Computational optimization of a 94-residue minibinder against a bacterial pyridoxamine 5'-phosphate oxidase N-terminal domain-containing protein

The target was a bacterial pyridoxamine 5'-phosphate oxidase N-terminal domain-containing protein, and the sequence used may be only one domain of it. Proteins of this family commonly bind flavin cofactors. Nothing here was tested at the bench: the structures and every effect on binding are a model's predictions.

Target sequence: MDENIGQKIRALVREQFTCVLATASENRPHCSLMAYATNSSCDEIYLMTLTESRKYKNMCENPAVSLLIDTRRDRLKSDYAGTMALTVSGRFDKIIDDAEKERIRKELSRKHPGLKDFFLNPKLEPVKIIIESYLLLEGPVRAHYKTISEL

The binder was a small helical protein. Each mutant carried two replacements and was compared with the parent, meaning the best design up to that point.

Starting binder sequence: GKKEEEEFEEDEEDEEDEEELEGLSEEEREFVRELRKVMKKLLKYLNKNDFSDEIEKIFEKLIKMLEELYKKGFSKKTIMIVEYRVFGVLGLFD

Folding the sequences together gives this model.
Amino acid sequence: MDENIGQKIRALVREQFTCVLATASENRPHCSLMAYATNSSCDEIYLMTLTESRKYKNMCENPAVSLLIDTRRDRLKSDYAGTMALTVSGRFDKIIDDAEKERIRKELSRKHPGLKDFFLNPKLEPVKIIIESYLLLEGPVRAHYKTISEL
Amino acid sequence: GKKEEEEFEEDEEDEEDEEELEGLSEEEREFVRELRKVMKKLLKYLNKNDFSDEIEKIFEKLIKMLEELYKKGFSKKTIMIVEYRVFGVLGLFD
């Protein structure tokens, strides 16, 4: 049972392309629709954004973040029961190492080939989010909570 | 000749572009090609680090293309292609 839920979570994170990123500073939340990538173990989320953006400034001031990943675009409108939504709780971990920044840019480019040339813009900064937990909702009523150690 | 390898890399980019268009109607293909043209223009201005009125006009065009997309009754594949690119670039630079 628990292994099946972990497999669903990892599949969803690997297969989806966009997320809603929630950041906050001074109790003021901000939501952004973002292209993302993940690593092979699905314990990190990778993004890219301007260092002058509200979301980046929020994360520097408050590293606690949440992300929503869902399957709304994959389903027919009449098949709500098959929809999955995944809330990811995590923490912004500022990247210092230029080699790590380049690895993340390449992961993003691999997942989003249509955006790869945009990722080269020097004003953009790679963002790493360390995942702490997942809350998976299956259809309208089933919820499953997993910490990263349980995956 | 030897530039065939560079053409093959461009063909790989063109191959990804052609794969993206597979199964689309001619109207859908034309819409996606227009999106690619607008995106290439945006990229050109962004690479000059010139955040001018021209970039704002291009983002306005992308938003208008989203509005038009939803009116045309295109396939799910076409909707996803356009949305992923427009929202992806907006998320990067918003």
């Amino acid at each position: 049972m628990d292994e099946n839920i972990g497999q669903k979570i990892r599949a969803l994170v690997r297969e989806q392309f966009t997320c809603v990123l929630a950041t906050a500073s001074e109790n003021r939340p901000h939501c952004s629709l973002m292209a993302y990538a993940t690593n092979s173990s699905c314990d990190e989320i990778y993004l890219m954004t301007l260092t002058e953006s509200r979301k980046y400034k929020n994360m520097c001031e408050n590293p606690a973040v949440s992300l929503l990943i869902d399957t709304r675009r994959d389903r027919l409108k009449s098949d709500y029961a098959g929809t999955m939504a995944l809330t990811v709780s995590g923490r912004f971990d500022k990247i210092i190492d230029d080699a790590e920044k380049e690895r993340i840019r390449k992961e993003l480019s691999r997942k989003h080939p249509g955006l790869k040339d945009f990722f080269l813009n020097p004003k953009l900064e790679p963002v790493k989010i360390i995942i702490e937990s997942y809350l998976l909702l299956e259809g309208p009523v089933r919820a499953h909570y997993k910490t990263i150690s349980e995956l | 000749g030897k530039k065939e390898e560079e053409e093959f890399e461009e063909d790989e980019e063109d191959e990804e572009d052609e794969e993206e268009l597979e199964g689309l109607s001619e109207e859908e293909r034309e819409f996606v090609r227009e999106l690619r043209k607008v995106m290439k223009k945006l990229l050109k201005y962004l690479n000059k680090n010139d955040f001018s009125d021209e970039i704002e006009k291009i983002f306005e065009k992308l938003i208008k293309m989203l509005e038009e997309l939803y009116k045309k009754g295109f396939s799910k594949k076409t909707i996803m292609i356009v949305e992923y690119r427009v929202f992806g670039v907006l998320g990067l630079f918003d």

The target site combined a greasy surface with a charged rim. Its nonpolar part included L33, M34, M48, L50, L115, F118, F119 and L124, while R54, K55, R73, R75 and K123 supplied positive charge. In the starting model, binder helix 2 laid M39, L42, L43 and L46 against the target's F118. Helix 4 placed L92 against M48, F119 and L124, and F93 against L50, F118, N121 and L124. Near the start of that helix, binder E83 formed a salt bridge with the target's R73.

The first mutant was L46I/F93V, with one replacement in helix 2 and one near the end of helix 4. In our computational screen, L46I/F93V was predicted to weaken binding by a large margin, and the parent was kept. L46 had packed against the target's F118 and made a backbone hydrogen bond to N121, while F93 had covered L50, F118, N121 and L124. The model settled on no reliable placement for the mutant, so its new contacts could not be read. Valine is smaller than phenylalanine and probably filled less of the space at position 93, but the effects of the two replacements could not be separated.

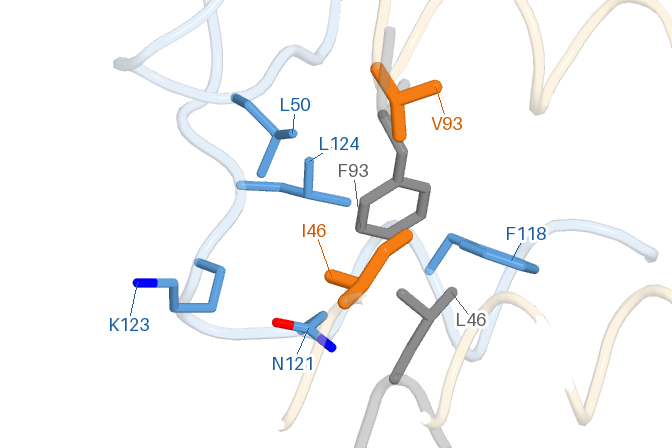
Close-up of L46I and F93V, with the old side chains in gray, the new ones in orange, and the target's L50, F118, N121, K123 and L124 in blue. Dashes in these pictures mark polar contacts in a single prediction; the text goes by what most predictions agree on, which may be fewer bonds.

Y70F/K76D changed helix 3 and the start of helix 4. The likely effect of Y70F/K76D was that binding became much weaker, so neither replacement was carried forward. In the parent, Y70 made only slight contact with the target's R73, and K76 lay at the edge of R73, D74 and R75. K76D reversed the charge beside two arginines, which might have been expected to help. The mutant's pose was too uncertain to show why it did not.

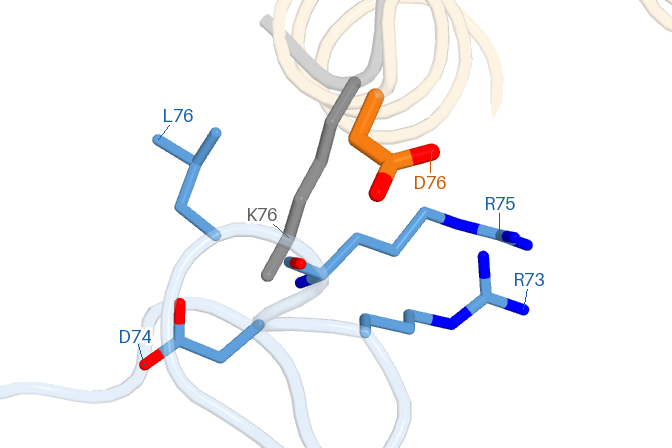
Close-up of K76D, with the target's R73, D74, R75 and L76.

G88A/F93V returned to helix 4, again shortening the side chain at position 93. For G88A/F93V, the model expected binding to fall sharply, and the parent stayed in place. This time the pose was readable. A88 gained packing on the target's L115, but V93 kept only L50 of the four residues F93 had covered, losing F118, N121 and L124. Elsewhere, binder Y84 exchanged packing on F17 for packing and a hydrogen bond at H112, and N47 gained a hydrogen bond to N121. The smaller side chain at position 93 probably cost more than these gains returned.

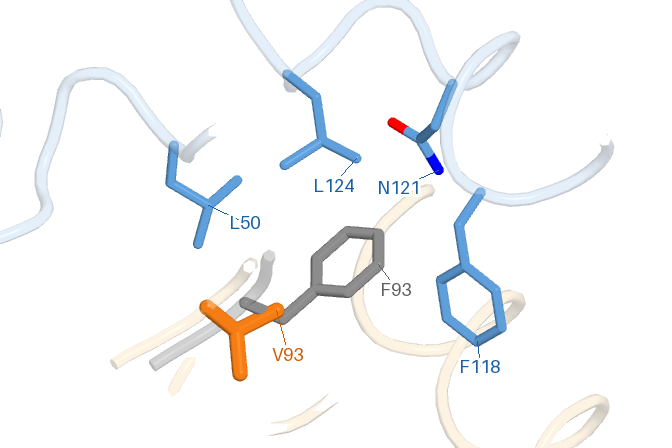
Close-up of F93V, with the target's L50, F118, N121 and L124.

E16H/L42V paired a replacement in helix 1 with one in helix 2. Versus the parent, the E16H/L42V mutant was probably the stronger binder, and it became the new parent. E16 had only grazed the target's P113, whereas H16 packed against it. V42 kept the contact with F118 that L42 had made. Binder L46 shifted from F118 toward K123 and L124, giving up its backbone hydrogen bond to N121, while N47 gained a hydrogen bond to that same residue. The imidazole ring of histidine probably suited the proline better than a charged carboxylate did, although the share owed to each replacement is unknown.

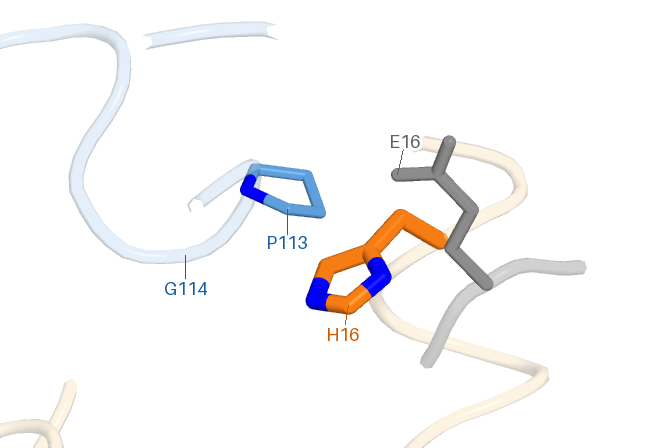
Close-up of E16H, with the target's P113 and G114.

K77R/L92H left the charge at position 77 unchanged but put a polar ring at position 92, both in helix 4. In our computational screen, K77R/L92H was predicted to weaken binding severely, and it was dropped. K77 had no steady contact with the target. L92, by contrast, packed on M48, F118, F119 and L124 and made backbone hydrogen bonds to T49 and L50. No dependable pose emerged for the mutant. Histidine is more polar than leucine and was probably a poor match for so nonpolar a pocket.

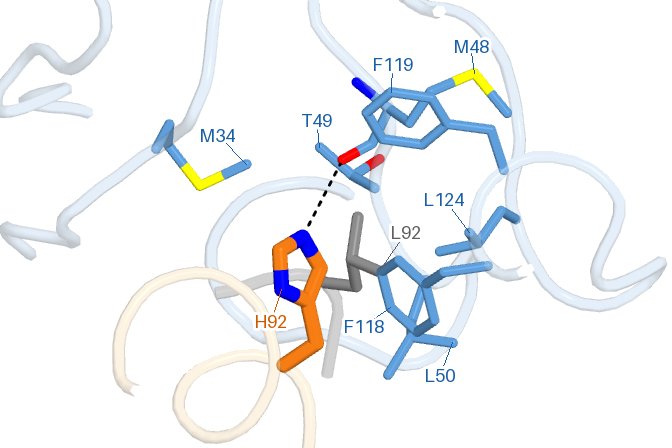
Close-up of L92H, with the target's M34, M48, T49, L50, F118, F119 and L124.

R85H/L92Y tested the same pocket with a larger ring and also changed a residue earlier in helix 4. The likely effect of R85H/L92Y was that binding became much weaker, and the parent was retained. R85 had packed on the target's G114, its side chain hydrogen-bonding to the G114 backbone, while L92 held the contacts described above. The model could not place the mutant with confidence. Tyrosine is bulkier than leucine and carries a hydroxyl, so it probably fitted the leucine's space badly, but R85H may have contributed.

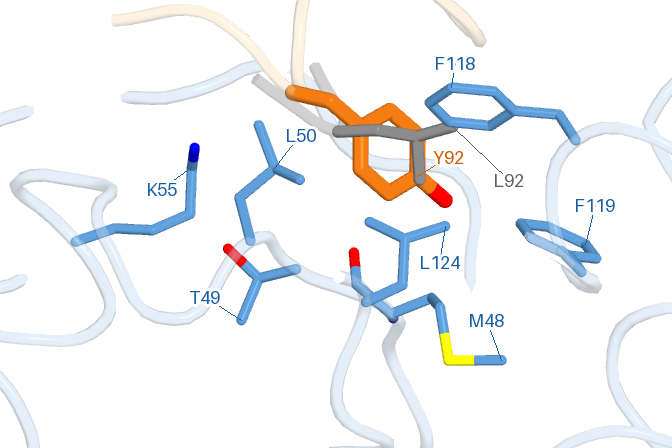
Close-up of L92Y, with the target's M48, T49, L50, K55, F118, F119 and L124.

E83Q/G91W removed a charge from helix 4 and replaced its glycine at position 91 with the largest natural side chain. For E83Q/G91W, the model expected binding to drop by a wide margin, so both residues reverted. E83 had formed a salt bridge with the target's R73, which neutral glutamine cannot do. G91 had given a backbone hydrogen bond to K55. The mutant's own contacts were unresolved, but losing the charge pair and adding bulk at a glycine are both plausible causes.

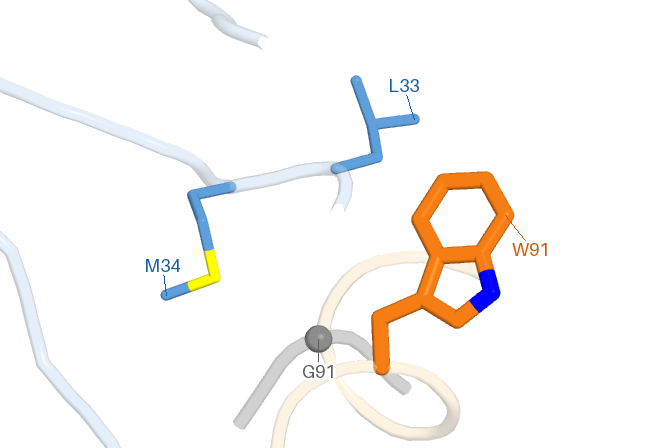
Close-up of G91W, with the target's L33 and M34.

D14E/K48R made two charge-preserving replacements, one in an N-terminal loop and one in helix 2. Versus the parent, the D14E/K48R mutant was probably the weaker binder, and it was set aside. D14 had formed a salt bridge with the target's K116, but E14 held no steady contact. R48 stayed at the margin of K123, much as K48 had. Glutamate has the same charge as aspartate but a longer side chain, so the lost salt bridge probably reflects a difference in reach.

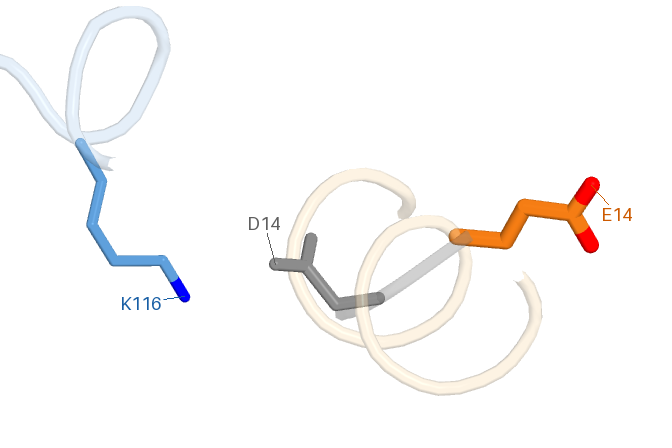
Close-up of D14E, with the target's K116.

K48D/F93Y reversed the charge at position 48 and added a hydroxyl at position 93. In our computational screen, K48D/F93Y was predicted to weaken binding, and the parent was kept. D48 found no steady partner, even though the target's K123 was nearby. Y93 still packed on L50, as F93 did in this parent, but binder L46 lost its contacts with K123 and L124. The lost packing at L46 may explain the result, though the model does not show which replacement caused it.

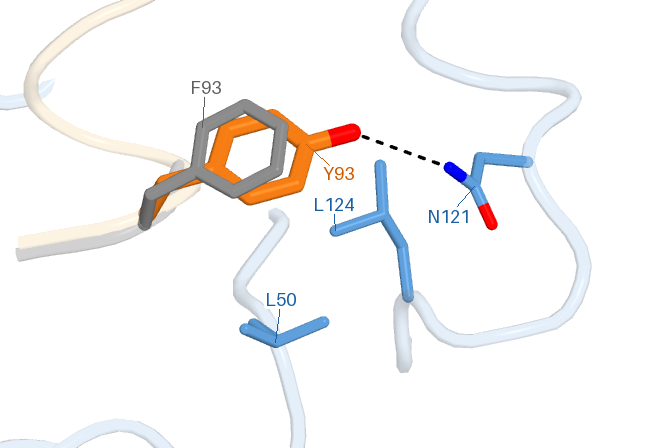
Close-up of F93Y, with the target's L50, N121 and L124.

R36Y/R85Y replaced two arginines with tyrosine, one in helix 2 and one in helix 4. The likely effect of R36Y/R85Y was that binding became stronger, and both replacements were carried forward. Position 36 had no steady target contact before or after. At position 85, the hydrogen bond to the G114 backbone disappeared, but Y85 packed on both G114 and L115. Binder L92 lost its contact with F119. An aromatic ring probably suited nonpolar L115 better than a charged arginine did, although R36Y was not tested separately.

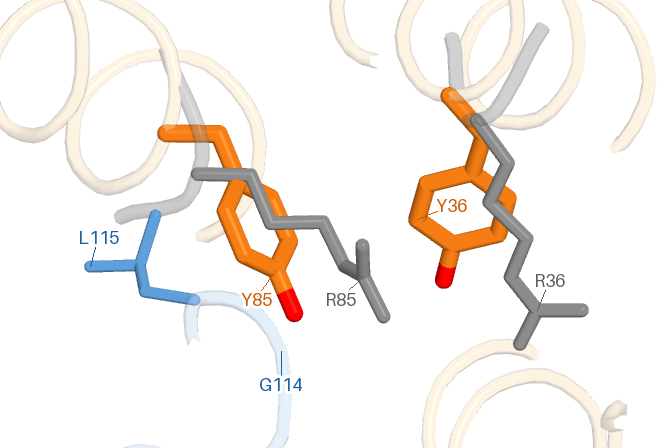
Close-up of R36Y and R85Y, with the target's G114 and L115.

L43N/G88A put a polar residue into the helix 2 contact surface and a methyl group into helix 4. For L43N/G88A, the model expected binding to hold at about the same level, so the parent was not replaced. N43 still packed on the target's D117 and F118 and added a hydrogen bond to N121. A88 gained packing on L115, while binder N47 lost its backbone hydrogen bond to K123. These gains and losses probably came close to cancelling.

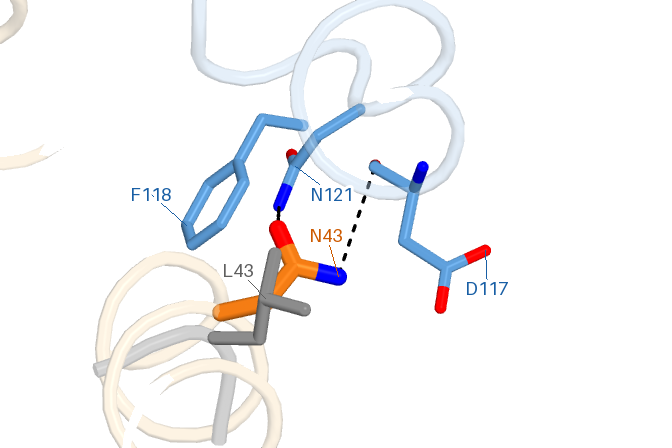
Close-up of L43N, with the target's D117, F118 and N121.

L43N/N47E kept the same asparagine replacement but paired it with a negative charge one helical turn away. Versus the parent, the L43N/N47E mutant was probably the weaker binder, and it was not adopted. N43 again packed on F118 and hydrogen-bonded to N121, with further hydrogen bonds to D117 and N121 involving backbone atoms. E47, however, lost both the hydrogen bond to N121 and the backbone hydrogen bond to K123 that N47 had made. Since L43N had been tolerated beside G88A, N47E is the likelier source of the loss, though this was not isolated.

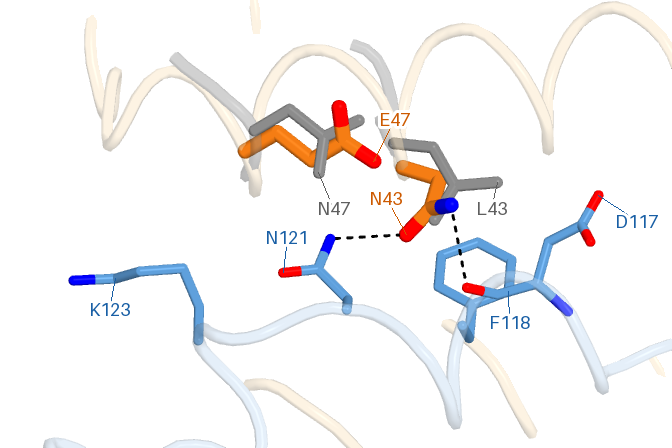
Close-up of L43N and N47E, with the target's D117, F118, N121 and K123.

L43M/L46Y changed two neighboring helix 2 contacts, one to a flexible nonpolar side chain and the other to a large aromatic one. In our computational screen, L43M/L46Y was predicted to weaken binding greatly, and the parent remained. L43 had packed on the target's D117 and F118, and L46 on N121, K123 and L124. The mutant had no trustworthy pose. Tyrosine is much larger than leucine and may have crowded position 46, but the contacts cannot confirm it.

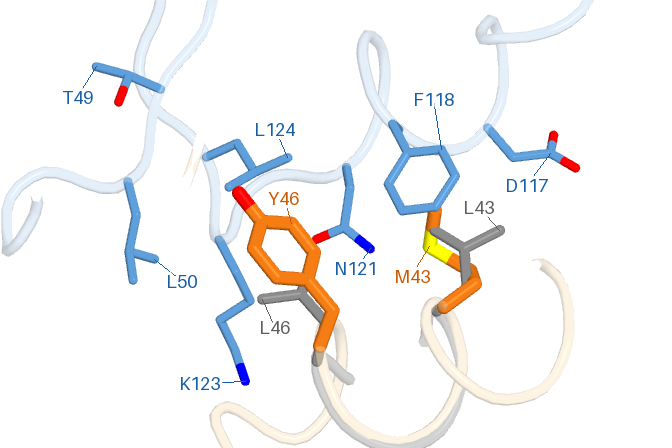
Close-up of L43M and L46Y, with the mutant laid onto the parent's pose and the target's T49, L50, D117, F118, N121, K123 and L124 shown.

V42L/K76R restored the original leucine in helix 2 and exchanged one positive residue for another in helix 4. The likely effect of V42L/K76R was that binding became much weaker, so V42 and K76 were retained. L42 packed on F118 just as V42 had. The side chain of R76 gained hydrogen bonds to the backbone of the target's R73 and D74, and binder F93 regained F118 and N121. Against this, L46 lost N121, K123 and L124. The contacts do not account for so large a predicted loss.

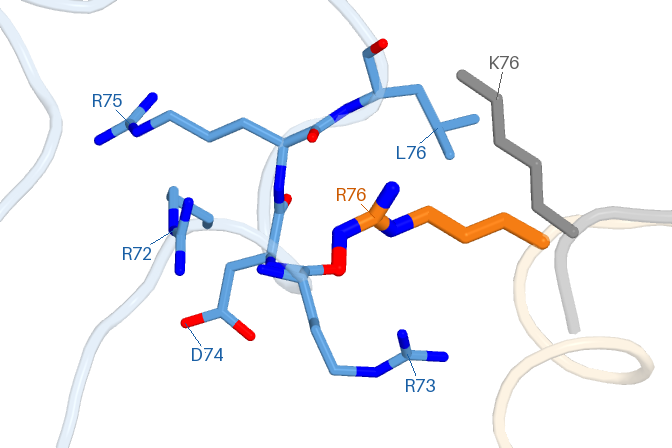
Close-up of K76R, with the target's R72, R73, D74, R75 and L76.

M80I/L92K altered two nonpolar contacts in helix 4. For M80I/L92K, the model expected binding to fall heavily, and neither replacement was kept. M80 had packed on the target's R73 and R75. L92 had packed on M48 and F118, with backbone hydrogen bonds to T49 and L50. The mutant could not be placed reliably. Burying a charged lysine against nonpolar residues is usually costly, which probably counted against L92K.

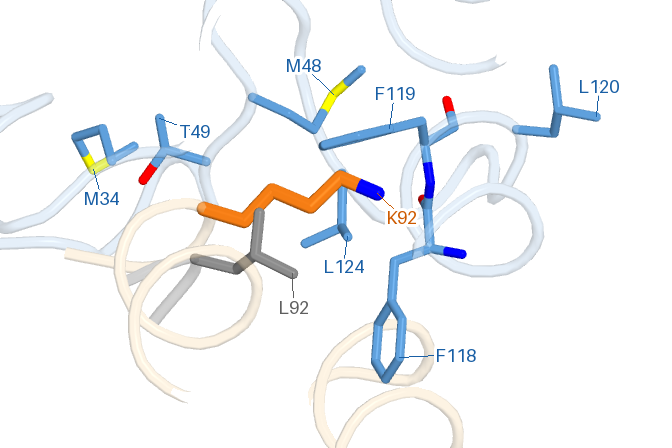
Close-up of L92K, with the mutant laid onto the parent's pose and the target's M34, M48, T49, F118, F119, L120 and L124 shown.

N47R/Y84W changed a polar contact in helix 2 and an aromatic one in helix 4. Versus the parent, the N47R/Y84W mutant was probably much the weaker binder, and it was discarded. N47 had hydrogen-bonded to N121 and, through its backbone, to K123. Y84 had packed on T18, H112 and L115 while also hydrogen-bonding to H112. No firm pose was available for the mutant. R47 would have brought positive charge close to the target's K123, a likely source of repulsion, while Y84W remained a second possible cause.

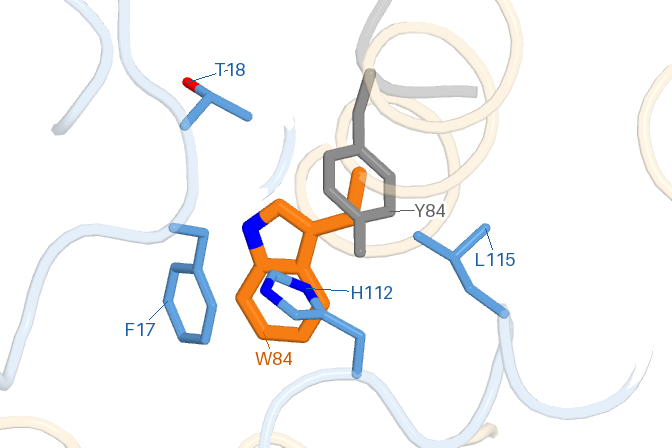
Close-up of Y84W, with the target's F17, T18, H112 and L115.

L43F/F51L enlarged a helix 2 contact and removed an aromatic ring from the loop that follows. In our computational screen, L43F/F51L was predicted to weaken binding strongly, and the parent stood. F43 kept the packing on D117 and F118. L51 lost the contact that F51 had made with L50 and only brushed K123. Binder L46 also lost K123 and L124, and Y84 lost T18. The loss of packing around these positions probably mattered, but it cannot be assigned to one replacement.

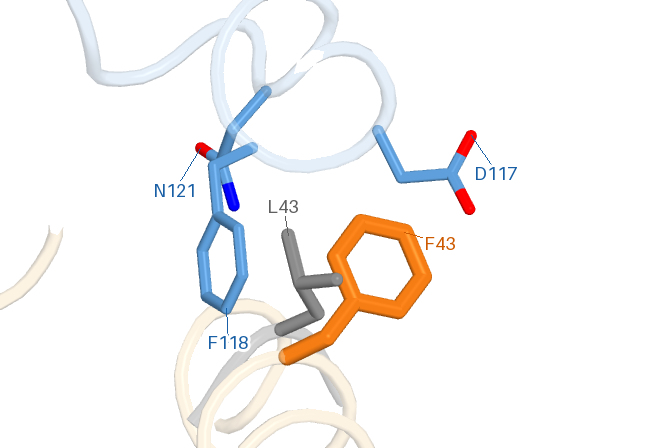
Close-up of L43F, with the target's D117, F118 and N121.

The overall best design was therefore the parent carrying E16H, R36Y, L42V and R85Y. It was predicted to bind far better than the starting design, with a confidently modelled interface.

Final binder sequence: GKKEEEEFEEDEEDEHDEEELEGLSEEEREFVRELYKVMKKVLKYLNKNDFSDEIEKIFEKLIKMLEELYKKGFSKKTIMIVEYYVFGVLGLFD

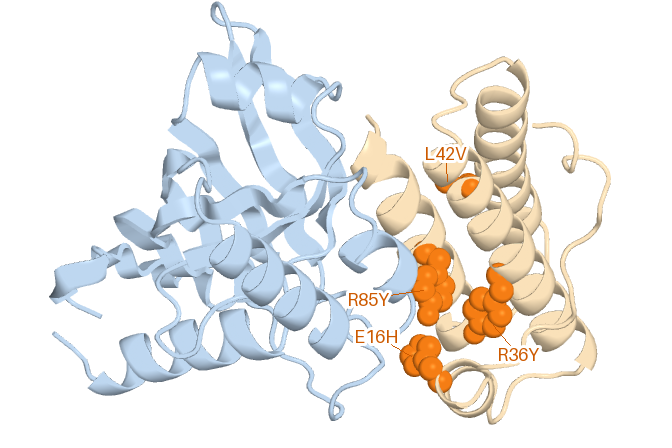
The whole final complex, with the target in pale blue, the binder in pale orange, and the side chains that differ from the starting design shown as orange spheres.

Taken together, the predictions favor a binder that covers the target's F118 with nonpolar side chains from helix 2 and fills the neighboring pocket from the end of helix 4. Position 92 appears to need leucine: histidine, tyrosine and lysine each accompanied a large predicted loss. Position 93 favors phenylalanine, since valine came with large losses and tyrosine with a smaller one. Leucine is also the safest choice at 46. Position 43 accepted asparagine in one pairing, but no replacement there improved on leucine. Valine served well at 42.

Around this core, the predictions favor rings beside the target's P113 and L115, as with H16 and Y85, and Y84 beside H112. They also favor keeping N47 for N121, and E83 and D14 for their salt bridges with R73 and K116. The changes to avoid are polar or oversized groups at 92, a shortened side chain at 93, and charge at 47. Position 76 remains unexplained, because both aspartate and arginine accompanied large losses. As replacements were always made in pairs, these preferences are best read as strong hints at 92 and 93 and as more tentative ones elsewhere.